The site on this SCP2 domain-containing protein poses a mixed chemical problem: loops rich in lysine and arginine lie beside strands that expose acidic, aromatic and aliphatic side chains. A binder, here an antibody Fv, has to accommodate all of these with one surface.

The target sequence is: MNNIRLNNTLSFSVEPYNGKLRFVVYENSKEYVCRIERKKAMETFLIADTASIFKGRLQLHKYNNEIAVEVKGEIVGNILLSSFKKMLSTS

The starting Fv is: VH: QVQLQQSAAELARPGASVKMSCKASGYTFTDYFMHWVKQRPGQGLEWIGYIDPEEGDTEYNQNFKDKTTLTADKSSSTAYMQLNSLTSEDSAVYYCARMLSLRILDYWGQGTLVTVSA VL: DIVLTQSPASLAVSLGQRATISCRASESLTLYNLRLLNWFQQTPGQPPKLLIYGASNLQSGVPARFSGSGSGTDFSLNIHPMEEDDTAMYFCQQGRKRPLTFGGGTKLEIK

Folding the sequences together gives this model.
Amino acid sequence: MNNIRLNNTLSFSVEPYNGKLRFVVYENSKEYVCRIERKKAMETFLIADTASIFKGRLQLHKYNNEIAVEVKGEIVGNILLSSFKKMLSTS
Amino acid sequence: QVQLQQSAAELARPGASVKMSCKASGYTFTDYFMHWVKQRPGQGLEWIGYIDPEEGDTEYNQNFKDKTTLTADKSSSTAYMQLNSLTSEDSAVYYCARMLSLRILDYWGQGTLVTVSA
Amino acid sequence: DIVLTQSPASLAVSLGQRATISCRASESLTLYNLRLLNWFQQTPGQPPKLLIYGASNLQSGVPARFSGSGSGTDFSLNIHPMEEDDTAMYFCQQGRKRPLTFGGGTKLEIK
């Protein structure tokens, strides 16, 4: 599974799921939080210079070319926008 | 519209406990963490902690860990805070506040006044 | 804990003039590209009201005469032009680290 490391214990993955996408944070090898969204909804998120998606326990906050990952009220790491786009395109 | 309606003022004696409520409306209660903040008269704001109403997980300011208990009831969209072993230092207004994200407290309840007197 | 120091503690400003309130943090409030500093207004007998989030973003429904700026450890709230309804206490708040902390407040009045 192609994961992006967020910190020492958490990683982030985008996975296909019944024609939608699963956005998953793993703690080591175990699923910790997830969100499911349609590919079309991600287009709006990708276009804006600043945007946020999801609510509550897993949120993604895009600012320019980076995405901060918020898990259970904590910012646990960031993802380069280019890396995120690659994950979307291969899913 | 988002609204947080808090329970009525409390008058309590030292050593007692009080439990106050914060009823949410106008949004999906389980989508947002609920924070609690203390304000003593003429003083600043002090963060107490928060609850994730979806799973019941809590985080506390260490200064309030032994003083407070945060709970939530999904079916009534209501968050609760209980204060134990009251002293005069606990006399204050207590606010609930919704966290939008990134520790941004975007909507606040009207506050519940707690007065502790012998 | 991150300490937020507001200055001045009290400020009187003539109608139509500019009010500037500063908030200084004991540690940087920047995480990645996020500035985790918010501003609140509180009138007597009312709860705090969010004005500015992320240092410079205006909350919905807040008049454009309010603005925020700053980065790292130094932040400012600016009110121009000053109006009678702006008489209140103003607080900064950091979201960078637990516990969340607030500045000590600035009392703003009409001169």
């Amino acid at each position: 599974m192609n994961n992006i490391r967020l910190n020492n214990t958490l990683s982030f993955s985008v996975e296909p799921y019944n024609g939608k996408l699963r956005f998953v944070v793993y703690e080591n090898s175990k699923e910790y939080v997830c969100r499911i969204e349609r590919k079309k909804a991600m287009e709006t998120f990708l276009i804006a210079d600043t945007a946020s998606i999801f609510k509550g326990r897993l949120q993604l906050h895009k600012y320019n070319n980076e995405i901060a990952v918020e898990v259970k009220g904590e910012i646990v790491g960031n993802i380069l926008l280019s890396s995120f786009k690659k994950m979307l395109s291969t899913s | 519209q988002v609204q947080l309606q808090q329970s009525a003022a409390e008058l309590a004696r030292p050593g007692a406990s009080v439990k106050m409520s914060c009823k949410a409306s106008g949004y999906t209660f389980t989508d947002y963490f609920m924070h609690w903040v203390k304000q003593r008269p003429g003083q600043g704001l002090e963060w107490i902690g928060y609850i994730d109403p979806e799973e019941g997980d809590t985080e506390y300011n260490q200064n309030f860990k032994d003083k407070t208990t945060l709970t939530a009831d999904k079916s009534s969209s209501t968050a609760y805070m209980q204060l134990n072993s009251l002293t005069s230092e606990d006399s204050a207004v207590y606010y609930c506040a919704r966290m939008l994200s990134l520790r941004i407290l975007d909507y606040w309840g009207q506050g519940t006044l707690v007065t502790v007197s012998a | 804990d991150i300490v937020l120091t507001q200055s001045p503690a009290s400020l009187a400003v003539s109608l139509g003039q500019r009010a500037t309130i500063s908030c200084r943090a004991s540690e940087s409030l920047t995480l990645y590209n996020l500035r985790l500093l918010n501003w609140f207004q509180q009138t007597p007998g009312q709860p705090p009201k969010l004005l500015i989030y992320g240092a410079s973003n205006l909350q919905s429904g807040v008049p454009a005469r309010f603005s925020g700026s700053g980065s790292g450890t130094d932040f400012s709230l600016n009110i121009h032009p000053m109006e009678e309804d702006d008489t209140a206490m103003y607080f900064c708040q950091q979201g960078r680290k637990r516990p969340l902390t607030f500045g000590g407040g600035t009392k703003l009045e009409i001169k």

All structures here, and all judgments of whether binding rises, falls or holds, are computed rather than measured. Numbering is sequential along each chain. Binder residues carry VH or VL, and residues without a chain label belong to the target.

The first candidate combines D52N/L100Y in VH. VH Asp52, in CDR-H2, rests against target Arg57, while VH Leu100, in CDR-H3, only grazes Gln59. The pair is expected to reduce affinity sharply, and no reliable bound structure emerges. Removing a negative charge beside arginine could be responsible, as could the bulk of tyrosine.

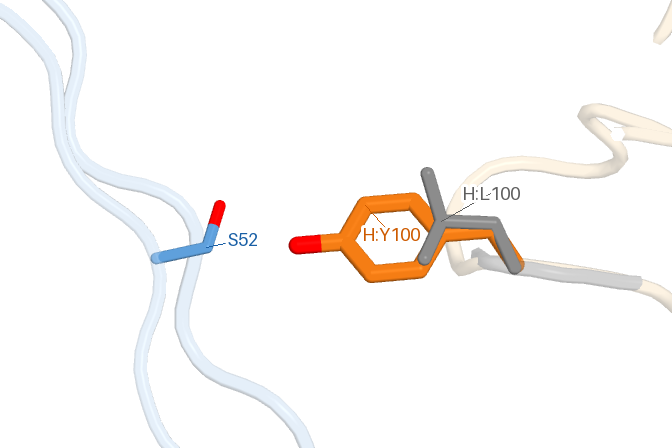
VH L100Y overlaid on the earlier pose near target Ser52, with the old side chain gray, the new one orange and target residues blue. In every panel, a dashed line is a polar contact in that particular model; the description keeps to bonds found in a majority of the models.

Again from the starting design, VH D52R/VL L31I changes the same aspartate along with a CDR-L1 leucine that touches target Ile75. Predicted affinity falls steeply, and the binding geometry is uncertain. An arginine facing Arg57 suggests repulsion, though the branching of isoleucine may also contribute.

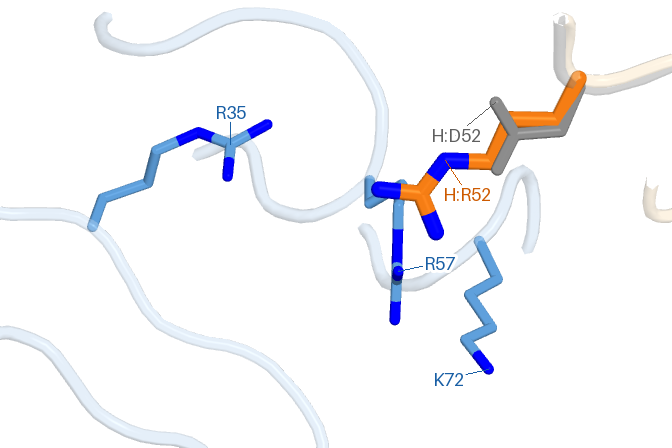
VH D52R overlaid on the earlier pose, with target Arg35, Arg57 and Lys72.

VH D57E lengthens a CDR-H2 acid that forms a salt bridge with target Lys72. Affinity is expected to stay about the same, so the substitution is not kept. Glutamate preserves the bridge and also lies against the lysine, which suggests that this flexible partner accepts an acid of either length.

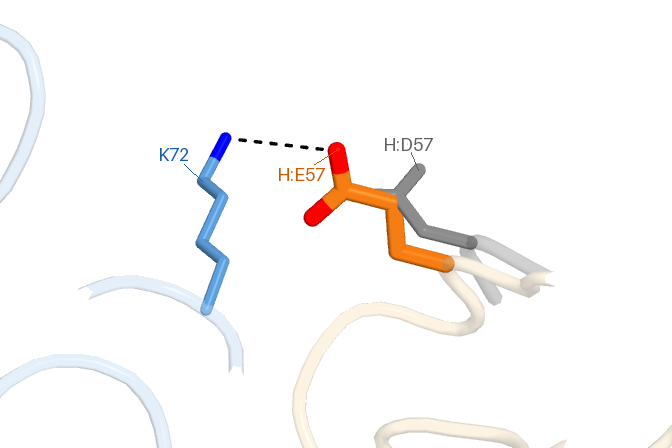
VH D57E beside target Lys72.

In CDR-L3, VL R98K replaces the arginine that pairs with target Glu74. The prediction is essentially unchanged, and arginine stays. Lysine makes the same salt bridge while resting against the glutamate, so either positive group seems adequate.

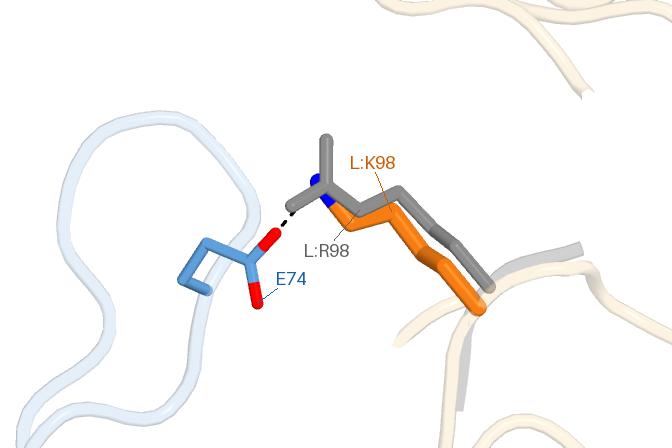
VL R98K beside target Glu74.

VH Phe33, in CDR-H1, lays its ring against target Gly56, Arg57 and Lys72. The substitution F33R is expected to reduce affinity greatly. No dependable complex is available to inspect, but losing the ring and placing a positive charge among basic residues are both plausible costs.

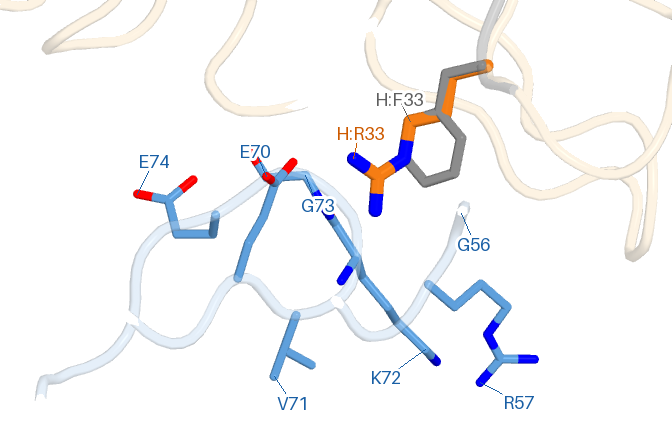
VH F33R overlaid on the earlier pose, with target Gly56, Arg57 and Glu70 through Glu74.

VH F33D/VL N33L puts an acid in place of that ring and removes a CDR-L1 asparagine that contacts target Tyr63 and hydrogen-bonds to Glu66. A large loss of affinity is predicted, without a trustworthy pose. Complementary charge may be a poor replacement for the ring's packing, although the VL substitution clouds that reading.

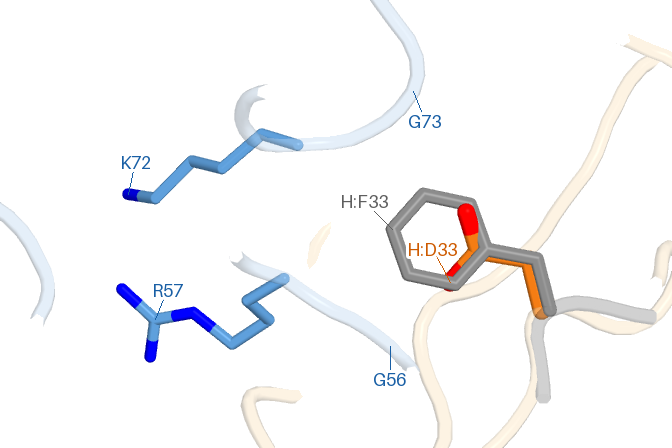
VH F33D overlaid on the earlier pose, with target Gly56, Arg57, Lys72 and Gly73.

The next candidate is VH Y32I/VL N33Y. VH Tyr32, in CDR-H1, lies along target Lys55 and hydrogen-bonds to it, while VL Asn33 meets Tyr63 and Glu66. Together the substitutions are expected to reduce affinity severely, and the new contacts cannot be assigned. Isoleucine lacks the tyrosine's ring and hydroxyl, and the new VL tyrosine may crowd its neighbors. Either could explain the loss.

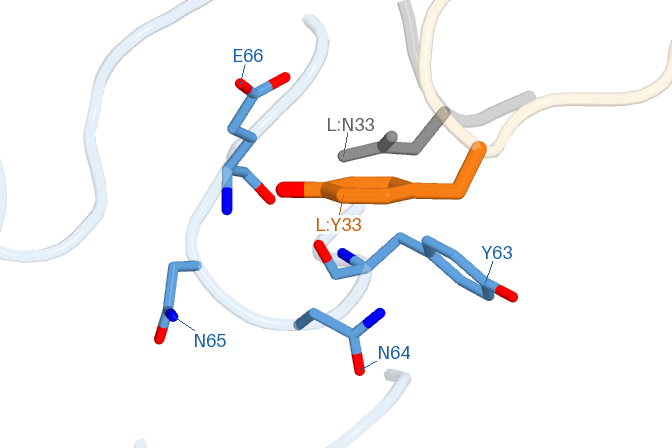
VL N33Y overlaid on the earlier pose, with target Tyr63, Asn64, Asn65 and Glu66.

VH F33A trims the side chain that touches Gly56, Arg57 and Lys72 down to a methyl group. Modelled affinity drops a long way, with no convincing bound arrangement. Since alanine adds neither charge nor bulk, the simplest explanation for all three replacements is that the ring's packing matters. The starting Fv remains the best design so far.

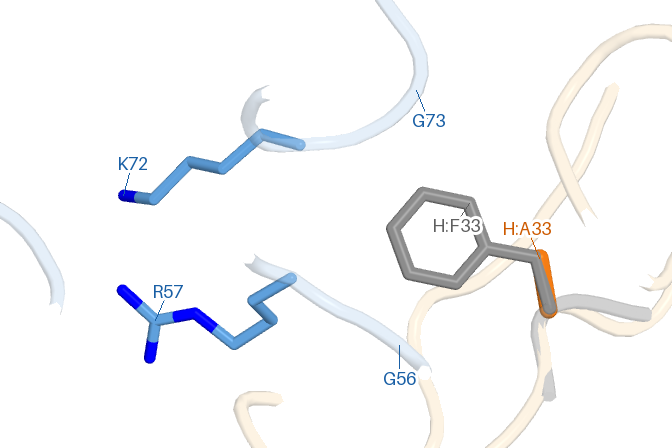
VH F33A overlaid on the earlier pose, with target Gly56, Arg57, Lys72 and Gly73.

VH E55K reverses the charge of a CDR-H2 glutamate that leans on target Arg57 and forms a salt bridge with it. This is expected to enhance affinity, and the candidate becomes the best design so far. The lysine still touches Arg57, bringing like charges close, so the local contacts do not explain the gain. Elsewhere, CDR-H3 engages more fully: VH Met99 meets Gly73, VH Leu100 makes a backbone hydrogen bond to Gln59, and VH Leu102 packs against Glu70. Meanwhile VH Tyr50 loses its hydrogen bond to the Lys72 backbone, and VL Leu36 leaves Ile75. The benefit may come from this wider resettling.

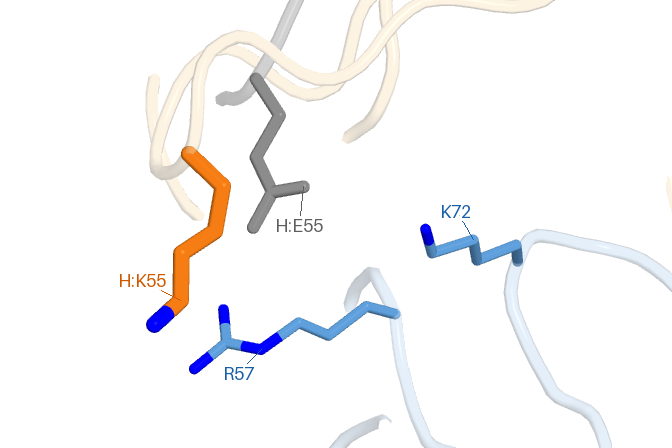
VH E55K with target Arg57 and Lys72.

On that background, VH L102I alters a CDR-H3 leucine that sits against target His61, Glu70 and Ile75 and hydrogen-bonds to Glu70 through its backbone. The change is expected to reduce affinity drastically and leaves the pose unresolved. Isoleucine is equally large but branches closer to the backbone, so shape probably matters here beyond hydrophobicity.

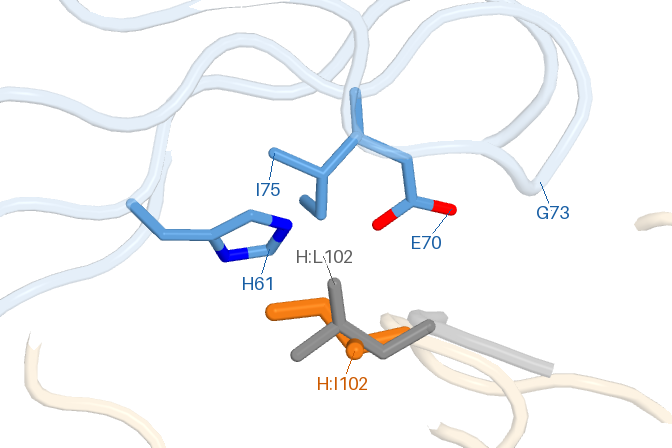
VH L102I with target His61, Glu70, Gly73 and Ile75.

VH D52N now comes alone, at a point where the aspartate only brushes target Arg57. Computed affinity is far lower, and no credible complex results. Such a marginal contact does not account for that. Asparagine is nearly the same size, so the carboxylate may be balancing the basic patch or supporting the shape of CDR-H2, consistent with both earlier candidates that removed it.

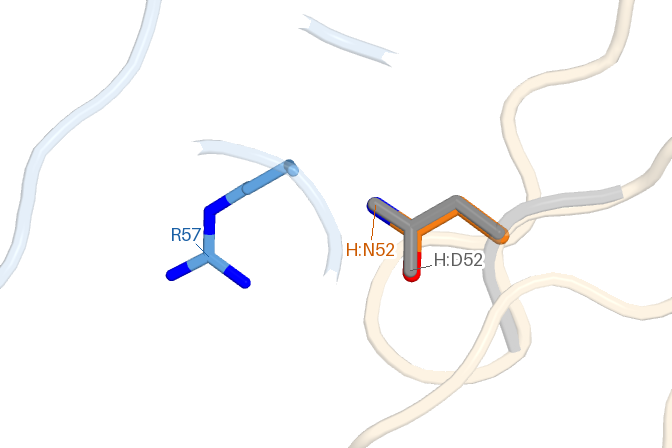
VH D52N overlaid on the earlier pose beside target Arg57.

VH R103Q/VL N33G changes both chains. VH Arg103, in CDR-H3, contacts target Gly73 and Glu74, with a hydrogen bond to the backbone of the former and a salt bridge to the latter. VL Asn33 now simply rests on Tyr63. The combination is expected to enhance affinity, and both substitutions are carried forward with VH E55K. Glutamine keeps the Gly73 interactions but gives up Glu74, against which VL Arg98 now packs, and glycine hardly reaches Tyr63. Less positive charge near a basic target might help, as might a freer CDR-L1 backbone, but neither substitution can be credited alone.

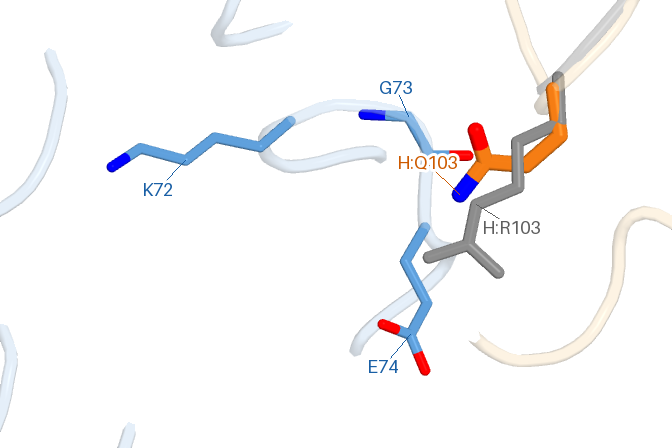
VH R103Q with target Lys72, Gly73 and Glu74.

VH Q103Y/VL L31F places aromatic rings where glutamine meets Gly73 and leucine meets Ile75. No appreciable change in affinity is predicted, and neither is retained. Tyrosine touches Gly73 and Glu74 and hydrogen-bonds to both, to Gly73 through the backbone, while phenylalanine stays on Ile75. However, VL Arg98 loses its packing against Glu74 and its hydrogen bond to the Lys72 backbone, so gains and losses may cancel.

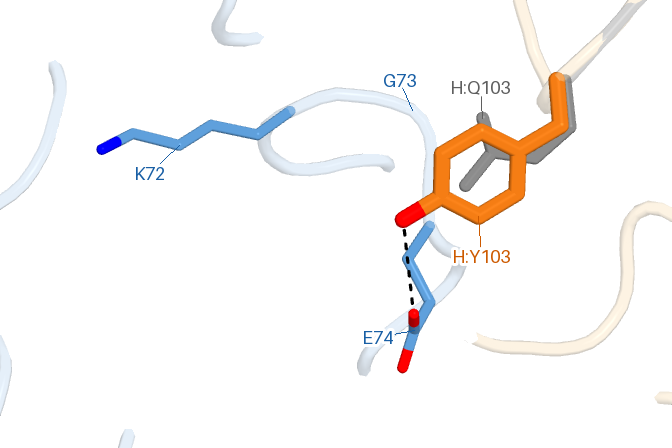
VH Q103Y with target Lys72, Gly73 and Glu74.

VL L34F enlarges a CDR-L1 leucine that contacts target Ile75. The substitution is expected to enhance affinity and joins the best design so far. Phenylalanine keeps Ile75 and also reaches His61, Tyr63 and Ala68. Its broad, flat ring probably covers this aromatic and aliphatic face of the strands more completely.

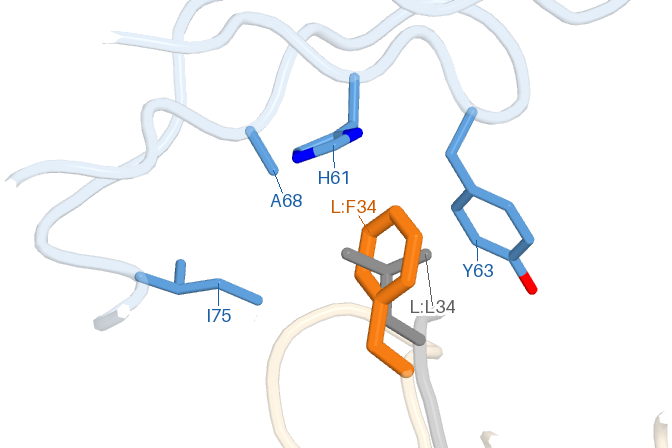
VL L34F with target His61, Tyr63, Ala68 and Ile75.

VH S101W replaces a small CDR-H3 serine that lies just within reach of target Gln59, His61 and Glu70. It is expected to reduce affinity, so serine stays. Tryptophan does pack against His61, but its bulk may strain the loop or shield polar groups from water at a greater cost.

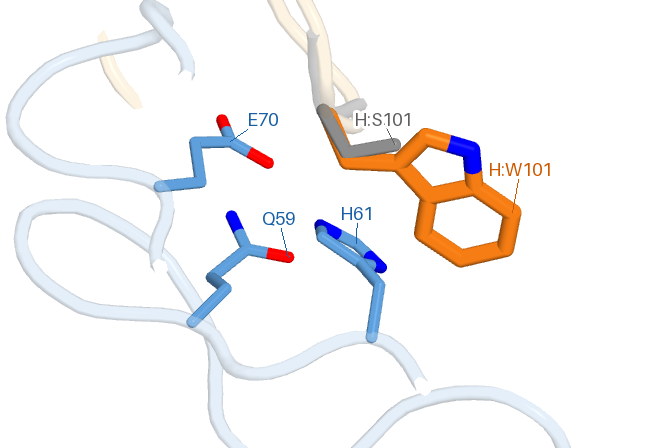
VH S101W with target Gln59, His61 and Glu70.

The best design overall carries VH E55K/R103Q and VL N33G/L34F. Its interface is modelled with confidence, and its predicted affinity is far above that of the starting Fv.

Its sequence is: VH: QVQLQQSAAELARPGASVKMSCKASGYTFTDYFMHWVKQRPGQGLEWIGYIDPEKGDTEYNQNFKDKTTLTADKSSSTAYMQLNSLTSEDSAVYYCARMLSLQILDYWGQGTLVTVSA VL: DIVLTQSPASLAVSLGQRATISCRASESLTLYGFRLLNWFQQTPGQPPKLLIYGASNLQSGVPARFSGSGSGTDFSLNIHPMEEDDTAMYFCQQGRKRPLTFGGGTKLEIK

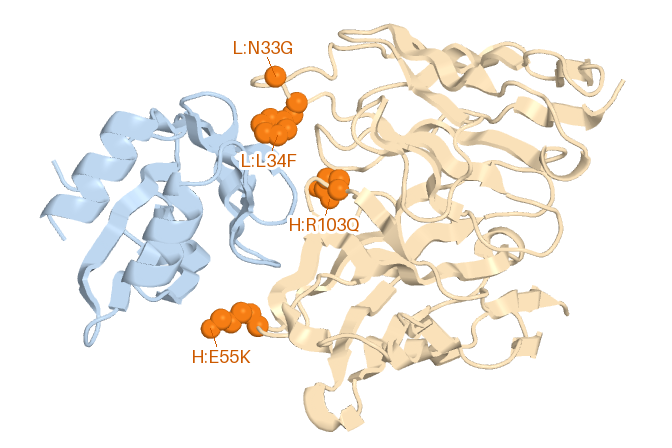
The whole final complex, with the target pale blue, the binder pale orange and side chains that differ from the start as orange spheres.

At the target's basic loops, the predictions favor aromatic packing surrounded by acids. VH Phe33 covers Gly56, Arg57 and Lys72, while VH Asp31 and VH Tyr32 meet target Lys55. VH Glu54 pairs with Arg35 and Arg57, either acid at VH 57 pairs with Lys72, and aspartate is preferred at VH 52. Charge matching alone is an incomplete guide, since lysine is favored over glutamate at VH 55.

On the strands, the predictions favor well-fitted nonpolar side chains around Ile75, especially leucine at VH 102 and phenylalanine at VL 34, accompanied by VL Leu31, VL Tyr32 and VL Leu36. Either arginine or lysine at VL 98 serves Glu74, and glutamine at VH 103 is favored together with glycine at VL 33. They argue against removing the ring at VH 33, neutralizing VH Asp52, switching to isoleucine at VH 102 or putting tryptophan at VH 101.